# Shaping a minibinder against an EthD domain-containing protein

The target, an EthD domain-containing protein: MRKKTMKDSVRGMLLVASDIAPEDQHDFNKWYDQEHVEERVRMPGVISAARYIAVAGAPQYLALYWAESLEVFSGPAYTQAFIHQTPWSLQTLPKMRSPLRRIGTVHAHAGMGSGGWVGTLPLAEGVDIESLAARCTALAEQLADDISFVQSYVIQPVDALSKPLPLEDLAARKMQPLLIIESRTHESNQSAMERAAQWLEVDISRSARYQLAWKLSAAELR

The starting minibinder, 92 residues long: MELTEDELKEREARELAEDLKEAIEELLEEHPDASYEEIAEMLTERFSEDELTRAVYFGAEKGIGPDDVEQAEVQKALLRLVPRRANRRARR

The two are predicted to dock like this:
Amino acid sequence: MRKKTMKDSVRGMLLVASDIAPEDQHDFNKWYDQEHVEERVRMPGVISAARYIAVAGAPQYLALYWAESLEVFSGPAYTQAFIHQTPWSLQTLPKMRSPLRRIGTVHAHAGMGSGGWVGTLPLAEGVDIESLAARCTALAEQLADDISFVQSYVIQPVDALSKPLPLEDLAARKMQPLLIIESRTHESNQSAMERAAQWLEVDISRSARYQLAWKLSAAELR
Amino acid sequence: MELTEDELKEREARELAEDLKEAIEELLEEHPDASYEEIAEMLTERFSEDELTRAVYFGAEKGIGPDDVEQAEVQKALLRLVPRRANRRARR
């Protein structure tokens, strides 16, 4: 009898976040929205990307890329992206302040759709990911009683693929799992984040909340 | 044997990242009293701005990035120089 292959559908995620000096923000957003995101979403195995702007906490900008698997981010197309940086990318990448990049697997994915408001919550390091995912799945069942809940998921960074960005602060660097909660409204997202931090016994002051700026799916580029 | 265009470009990028690390090591040894910013400025005389940015980002991605604090600080200083110079010329 053939075994179920549910584990073969574990998604990968690339998370990039940074601040940008006020004088550089206009060009930074043009670069991301007109060139860079599309280049990455066209890579085989990338499903979609979304960009977010902070309404509370930091960093100012968050980009999330969903991939069919973790392997996408170690494959030849991803390697070629680092070799063939465009002139615009070469000018823009060094302008990122407090940058961070994490590549990991997605766990405890509950719900469906895309929320207009997204919160990020760092979770404890060193916890077994299957145990953490079970707790976050139970939390999502509690949050889903609220009609404003859209979806939630946990990113578990993989150290080998999450090498520090050149301008990242190495002394403060942590490879924490990150809970992400998407909601229909700003207020419901704030409430869900507070409930999540209480449920998981983690520090809410380390959270950030974002408004969706725009999204691109690979299906739109076919 | 014959390398594809992509394989040749990857080899060149890897060699550039390694060359940058070697150049940093040499300059730190030759100028033990220089600040990391001064070392970075010397590097802009050896490499173009595009070469430096490619080497730093490719090296970081491929595990050829800085392997000690001095390398990391020089590479950070280098990236701070590149956009500052470009912004000044663009403003006129």

The site combines helices and loops. Binder helix 1 lies against target Gln80, Ile83 and His84. Helix 3 crosses a largely nonpolar patch that includes target Phe82, Leu90, Leu93 and Pro166, while helix 4 covers target Pro94, Lys95 and Leu167.

All structures, and all verdicts on whether binding rises, falls or holds, are computed rather than measured. Each candidate makes one replacement in the reference, the best design so far, and is compared with it.

## The middle of helix 3

With leucine in place of binder Ala60, predicted binding suffers. Alanine rests its methyl group on target Pro166, whereas the leucine candidate cannot be placed reliably on the target. There may be too little room here for a larger side chain.

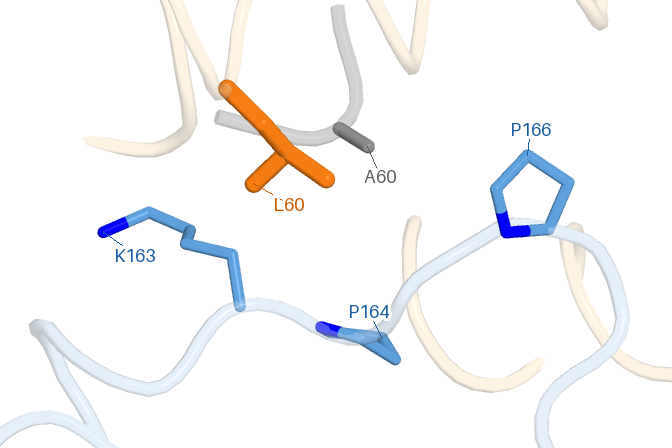
Leucine in place of binder Ala60, with the old side chain gray, the new one orange, and target Lys163, Pro164 and Pro166 blue. Here and below, any dashes link polar atoms that lie close in one sampled model; the text counts only contacts that most of the models share.

If we introduce glutamine in place of binder Arg54, we see looser modelled binding. Arginine hydrogen-bonds to the backbone of target Ile83 and Gln85 and lies against Leu90. Glutamine, shorter and uncharged, may be unable to do the same, though its complex is too uncertain to show this.

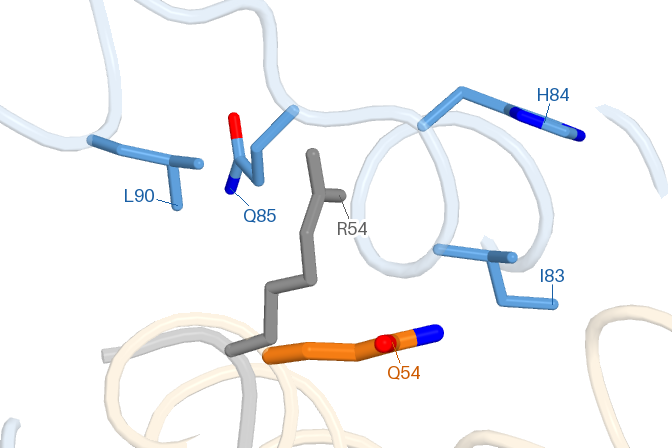
Glutamine in place of binder Arg54, overlaid on the reference pose beside target Ile83, His84, Gln85 and Leu90.

Predicted engagement of the target wanes with phenylalanine in place of binder Tyr57. Tyrosine touches target Leu93 and Pro166 and hydrogen-bonds to the Leu93 backbone. Phenylalanine lacks only the hydroxyl yet yields no trustworthy complex, which suggests that this bond helps anchor the ring.

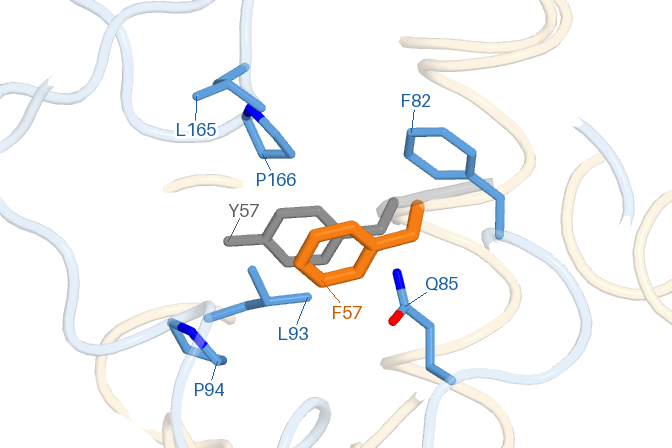
Phenylalanine in place of binder Tyr57, overlaid on the reference pose near target Phe82, Leu93, Pro94 and Pro166.

Try tryptophan in place of binder Val56, and binding drops, per the model. Valine sits against target Pro166, while tryptophan leaves the binder's position uncertain. As at position 60, crowding against this target loop is a plausible cause. The starting design remains the reference.

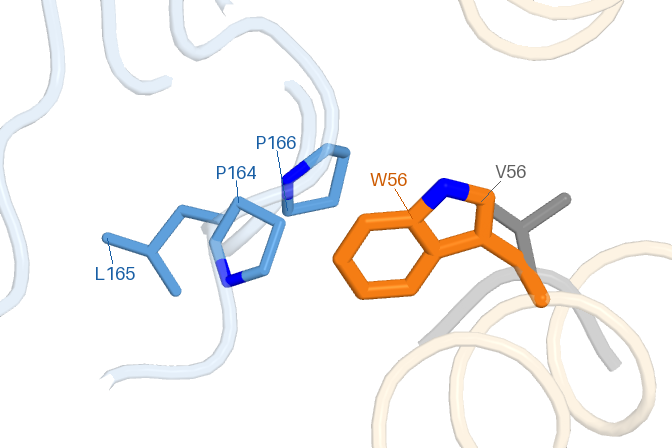
Tryptophan in place of binder Val56, beside target Pro164, Leu165 and Pro166.

## The flanks: helices 4 and 1

As for valine in place of binder Pro83, predicted binding improves, and this candidate becomes the reference. Both residues contact target Pro94 and Lys95, so new partners do not explain the gain. Proline cannot donate a backbone hydrogen bond, and removing it may steady helix 4.

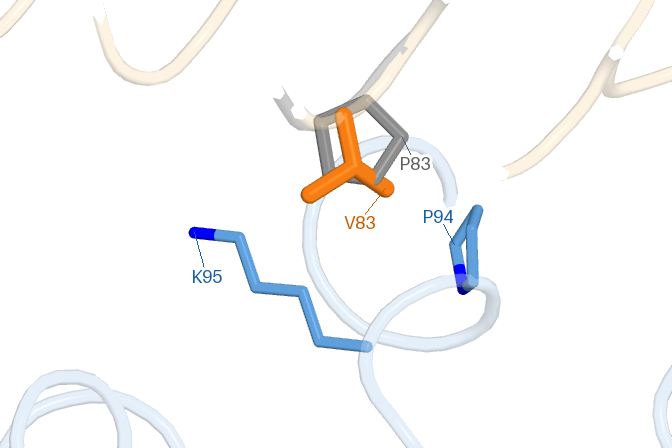
Valine in place of binder Pro83, beside target Pro94 and Lys95.

If we put glutamate in place of binder Asp6, we see steady computed binding. The longer acid still touches target Gln80 and adds a hydrogen bond to His84. Such bonds compete with water at an interface's edge and may be worth little. Asp6 stays.

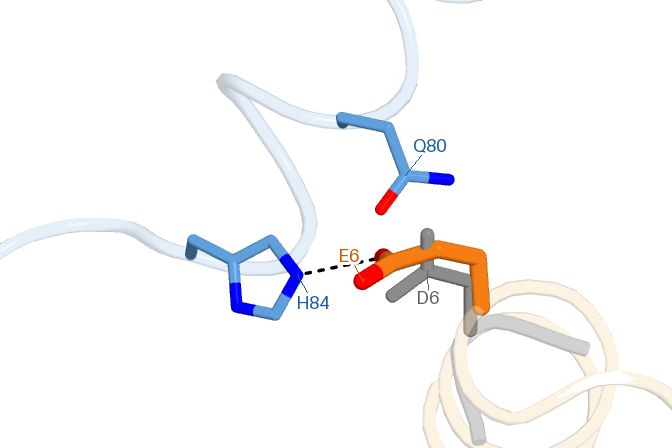
Glutamate in place of binder Asp6, beside target Gln80 and His84.

Modelled engagement intensifies with arginine in place of binder Asn87. Asparagine only grazes target Asp24 and Lys95, but arginine forms salt bridges with Glu23 and Asp24. Its length and positive charge appear to bring this acidic patch within reach. Arg87 is carried forward.

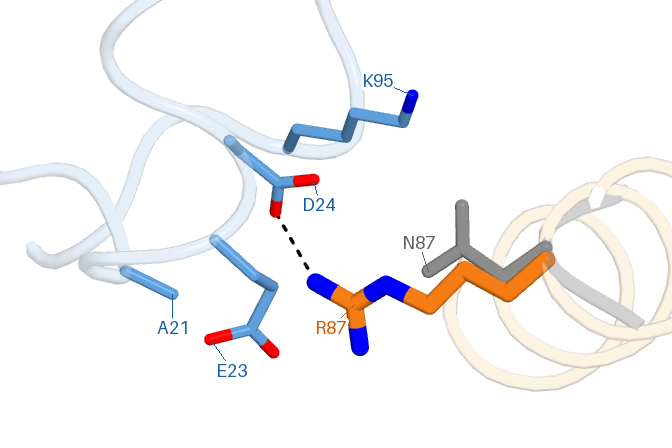
Arginine in place of binder Asn87, near target Ala21, Glu23, Asp24 and Lys95.

## Helix 3 around target Leu90 and Leu93

Try leucine in place of binder Thr53, and predicted binding rises. Threonine contacts target Leu90 and Pro94. Leucine settles on Leu90 alone, and binder Asp50 largely loses touch with that residue. A fully nonpolar side chain probably suits this spot better, and leucine also favors helices. Leu53 joins the reference.

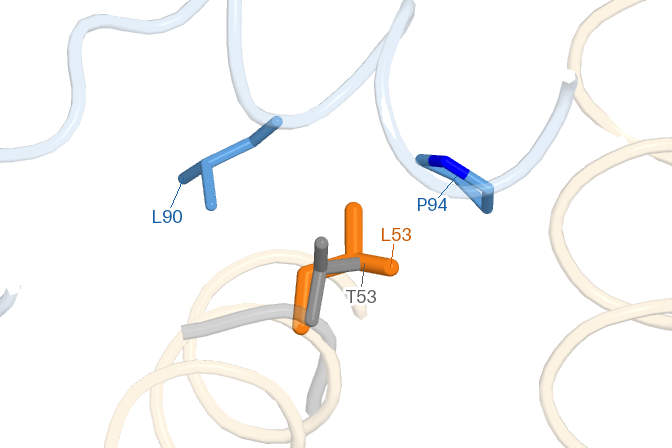
Leucine in place of binder Thr53, beside target Leu90 and Pro94.

With methionine in place of binder Asp50, computed binding suffers badly. Aspartate now only brushes target Leu90, and the methionine candidate has no dependable placement, so contacts offer little explanation. An acid near the start of a helix often stabilizes it, which may be the role here.

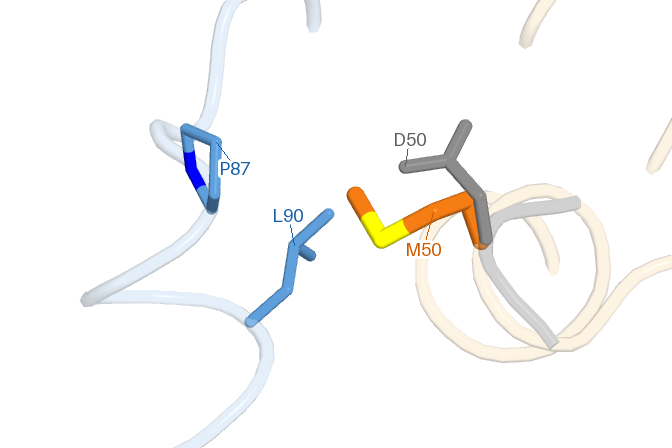
Methionine in place of binder Asp50, overlaid on the reference pose near target Pro87 and Leu90.

If we introduce methionine in place of binder Tyr57, we see far looser predicted binding. Methionine keeps target Leu93 and Pro166 and trades Pro94 for Phe82, but loses the bond to the Leu93 backbone. Binder Arg54 also loses its bonds to the target backbone. New contacts from binder Asp6 to target His84 and from binder Leu79 to target Pro166 do not compensate. Nonpolar packing alone seems insufficient at position 57.

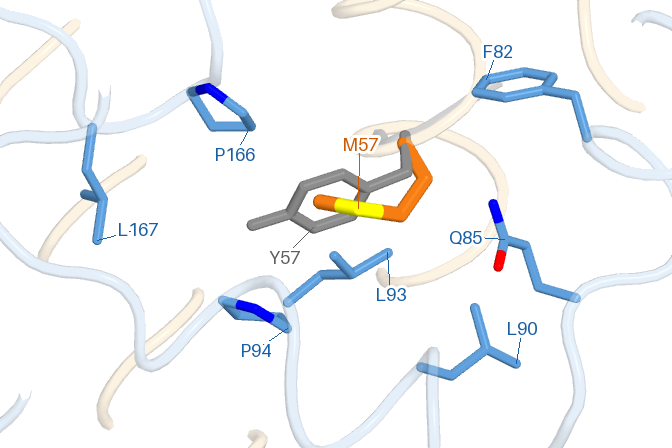
Methionine in place of binder Tyr57, near target Phe82, Leu93, Pro94 and Pro166.

Expected engagement persists essentially unchanged with glutamate in place of binder Asp50. Either acid makes only glancing contact with target Leu90. Set beside the methionine result, this suggests that charge matters more here than length. The reference keeps aspartate.

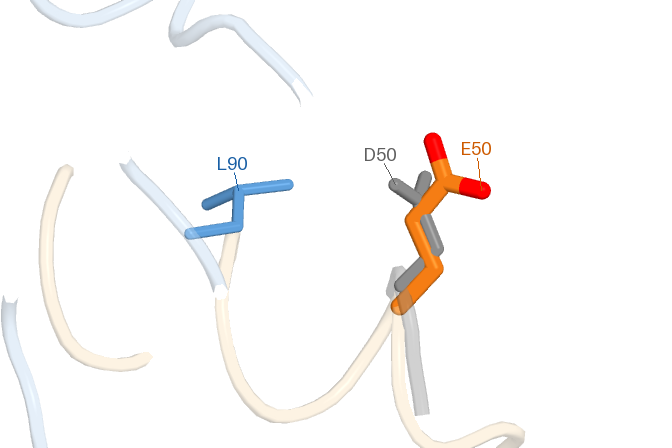
Glutamate in place of binder Asp50, beside target Leu90.

## Helix 1 beside target His84

Try serine in place of binder Lys9, and binding holds steady, per the model. Lysine leans on target His84, while serine scarcely reaches it or Ile83. Binder Ala13 comes to rest on target Ile83, perhaps offsetting the loss. Lys9 is retained.

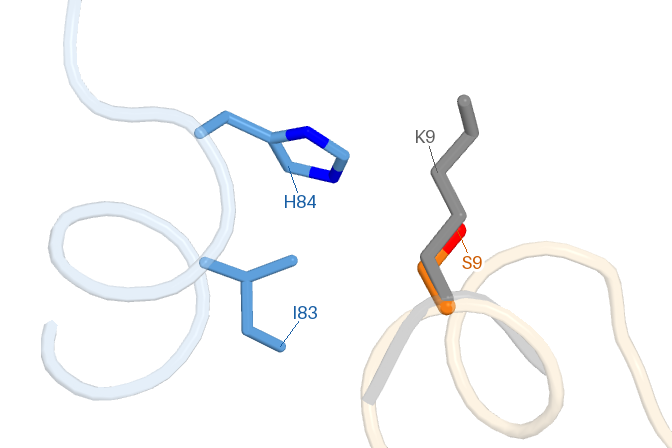
Serine in place of binder Lys9, beside target Ile83 and His84.

As for isoleucine in place of binder Lys9, predicted binding suffers. Isoleucine touches target Ile83 as well as His84, but binder Arg54 loses its bond to the Ile83 backbone. A side chain that branches so close to the main chain may sit awkwardly here, despite the added contact.

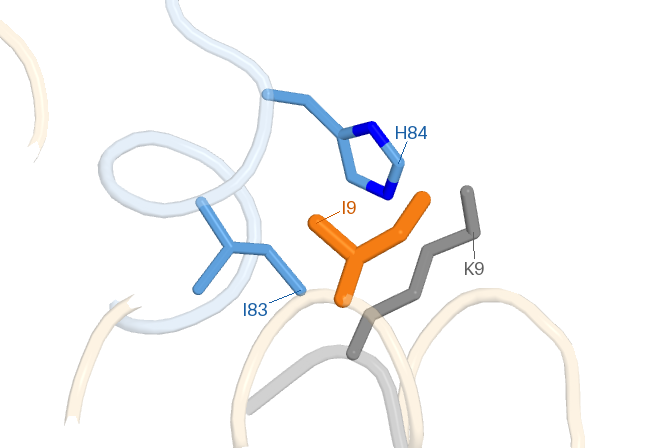
Isoleucine in place of binder Lys9, beside target Ile83 and His84.

## Helix 3 at target Thr79 and Leu93

If we put aspartate in place of binder Lys62, we see much looser modelled binding. Lysine lies along target Thr79 and hydrogen-bonds to it. Aspartate finds no lasting partner, and the binder shifts on the target. Shorter reach and reversed charge could both contribute.

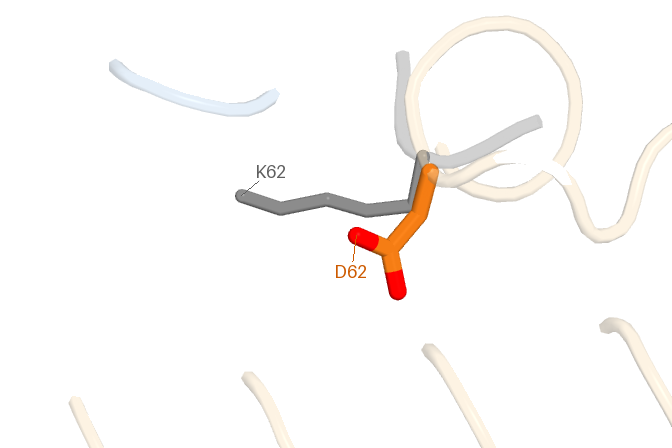
Aspartate in place of binder Lys62, with the reference binder overlaid on the new pose and no target residue close enough to draw.

Predicted engagement wanes sharply with leucine in place of binder Tyr57. Tyrosine nestles among target Leu93, Pro94 and Pro166, whereas leucine gives no credible arrangement. Like phenylalanine and methionine, it cannot supply the hydrogen bond to the Leu93 backbone, a likely common cause. Tyr57 and Lys62 both stay.

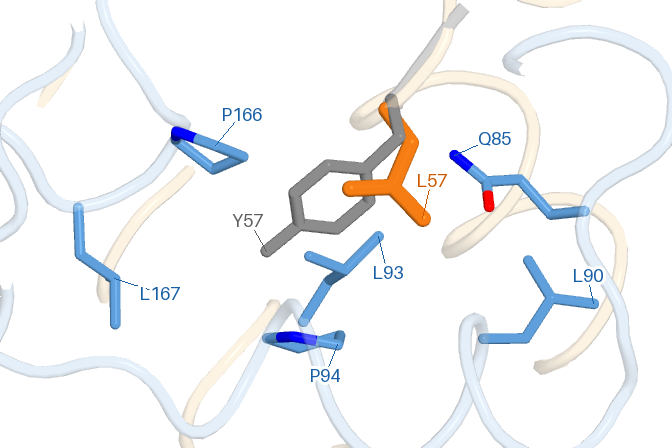
Leucine in place of binder Tyr57, near target Leu90, Leu93, Pro94 and Pro166.

## Helix 1 and the loop after helix 3

Try leucine in place of binder Ala13, and computed binding rises. Alanine hardly reaches target Ile83, but leucine presses against it, probably burying more nonpolar surface. Binder Asp6 also gains a hydrogen bond to target His84.

Meanwhile, binder Lys62 stops packing against target Thr79, and binder Arg54 loses its bond to the target Ile83 backbone. Losing that bond is therefore unlikely to explain the isoleucine result at position 9 by itself. Leu13 enters the reference.

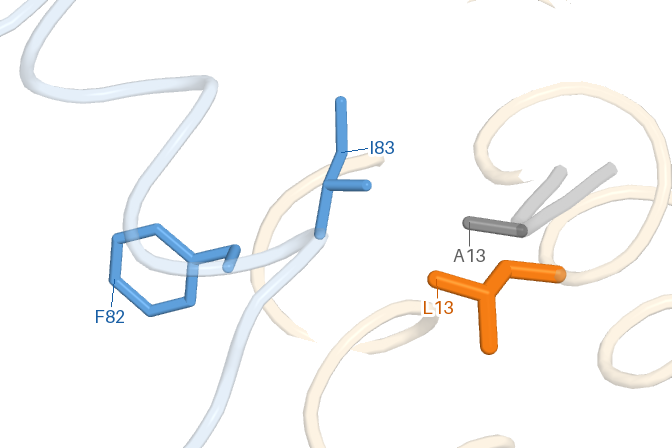
Leucine in place of binder Ala13, beside target Phe82 and Ile83.

With valine in place of binder Ile64, predicted binding is essentially unaffected. Neither loop residue keeps contact with the target. Binder Leu53, which touches target Pro94 in the current reference, loses that contact at no evident cost. Ile64 stays.

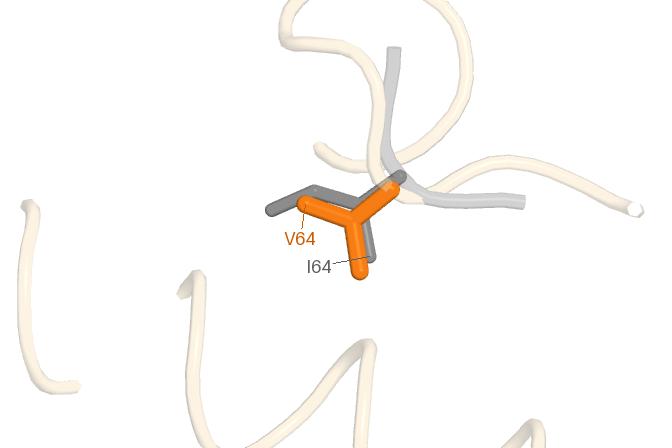
Valine in place of binder Ile64, with no target residue close enough to draw.

If we introduce leucine in place of binder Lys9, we see steady modelled binding. Lysine now touches target Ile83 and His84. Leucine keeps only Ile83, and binder Asp6 slips off target Gln80. Together with the serine result, this suggests that lysine's charge is dispensable. The reference is unchanged.

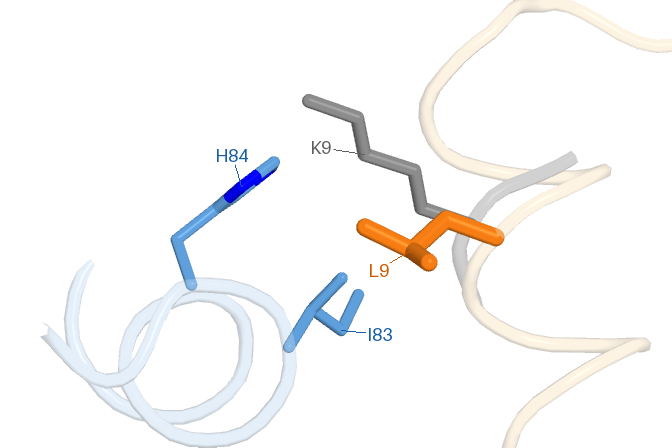
Leucine in place of binder Lys9, beside target Ile83 and His84.

## The whole interface

The best design carries Leu13, Leu53, Val83 and Arg87. It ranks far above the start in predicted binding, and its interface is modelled with confidence.

Its sequence: MELTEDELKERELRELAEDLKEAIEELLEEHPDASYEEIAEMLTERFSEDELLRAVYFGAEKGIGPDDVEQAEVQKALLRLVVRRARRRARR

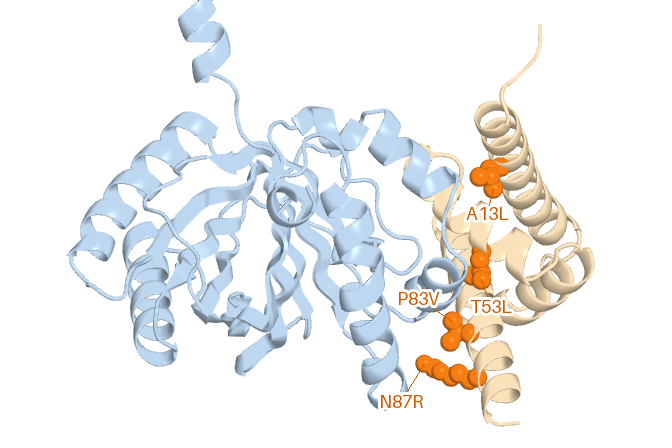
The whole final complex, with the target pale blue, the binder pale orange, and side chains that differ from the start as orange spheres.

Against this target, the predictions favor a nonpolar core with well-placed polar anchors. On the binder, that means tyrosine at 57 to bond with the target Leu93 backbone, arginine over glutamine at 54, and compact side chains at 56 and 60 against target Pro166. Binder Phe58 and Leu79 add packing and Glu61 pairs with target Arg101, though no candidate tests them.

Around that core, the predictions favor leucines at binder positions 13 and 53 to cover target Ile83 and Leu90, valine over proline at binder position 83, and arginine at 87 to reach target Asp24. Either acid serves at binder positions 6 and 50, and position 9 accepts lysine, serine or leucine. The predictions argue against bulk at 56 or 60, loss of the hydroxyl at 57, methionine at 50, aspartate at 62 and isoleucine at 9.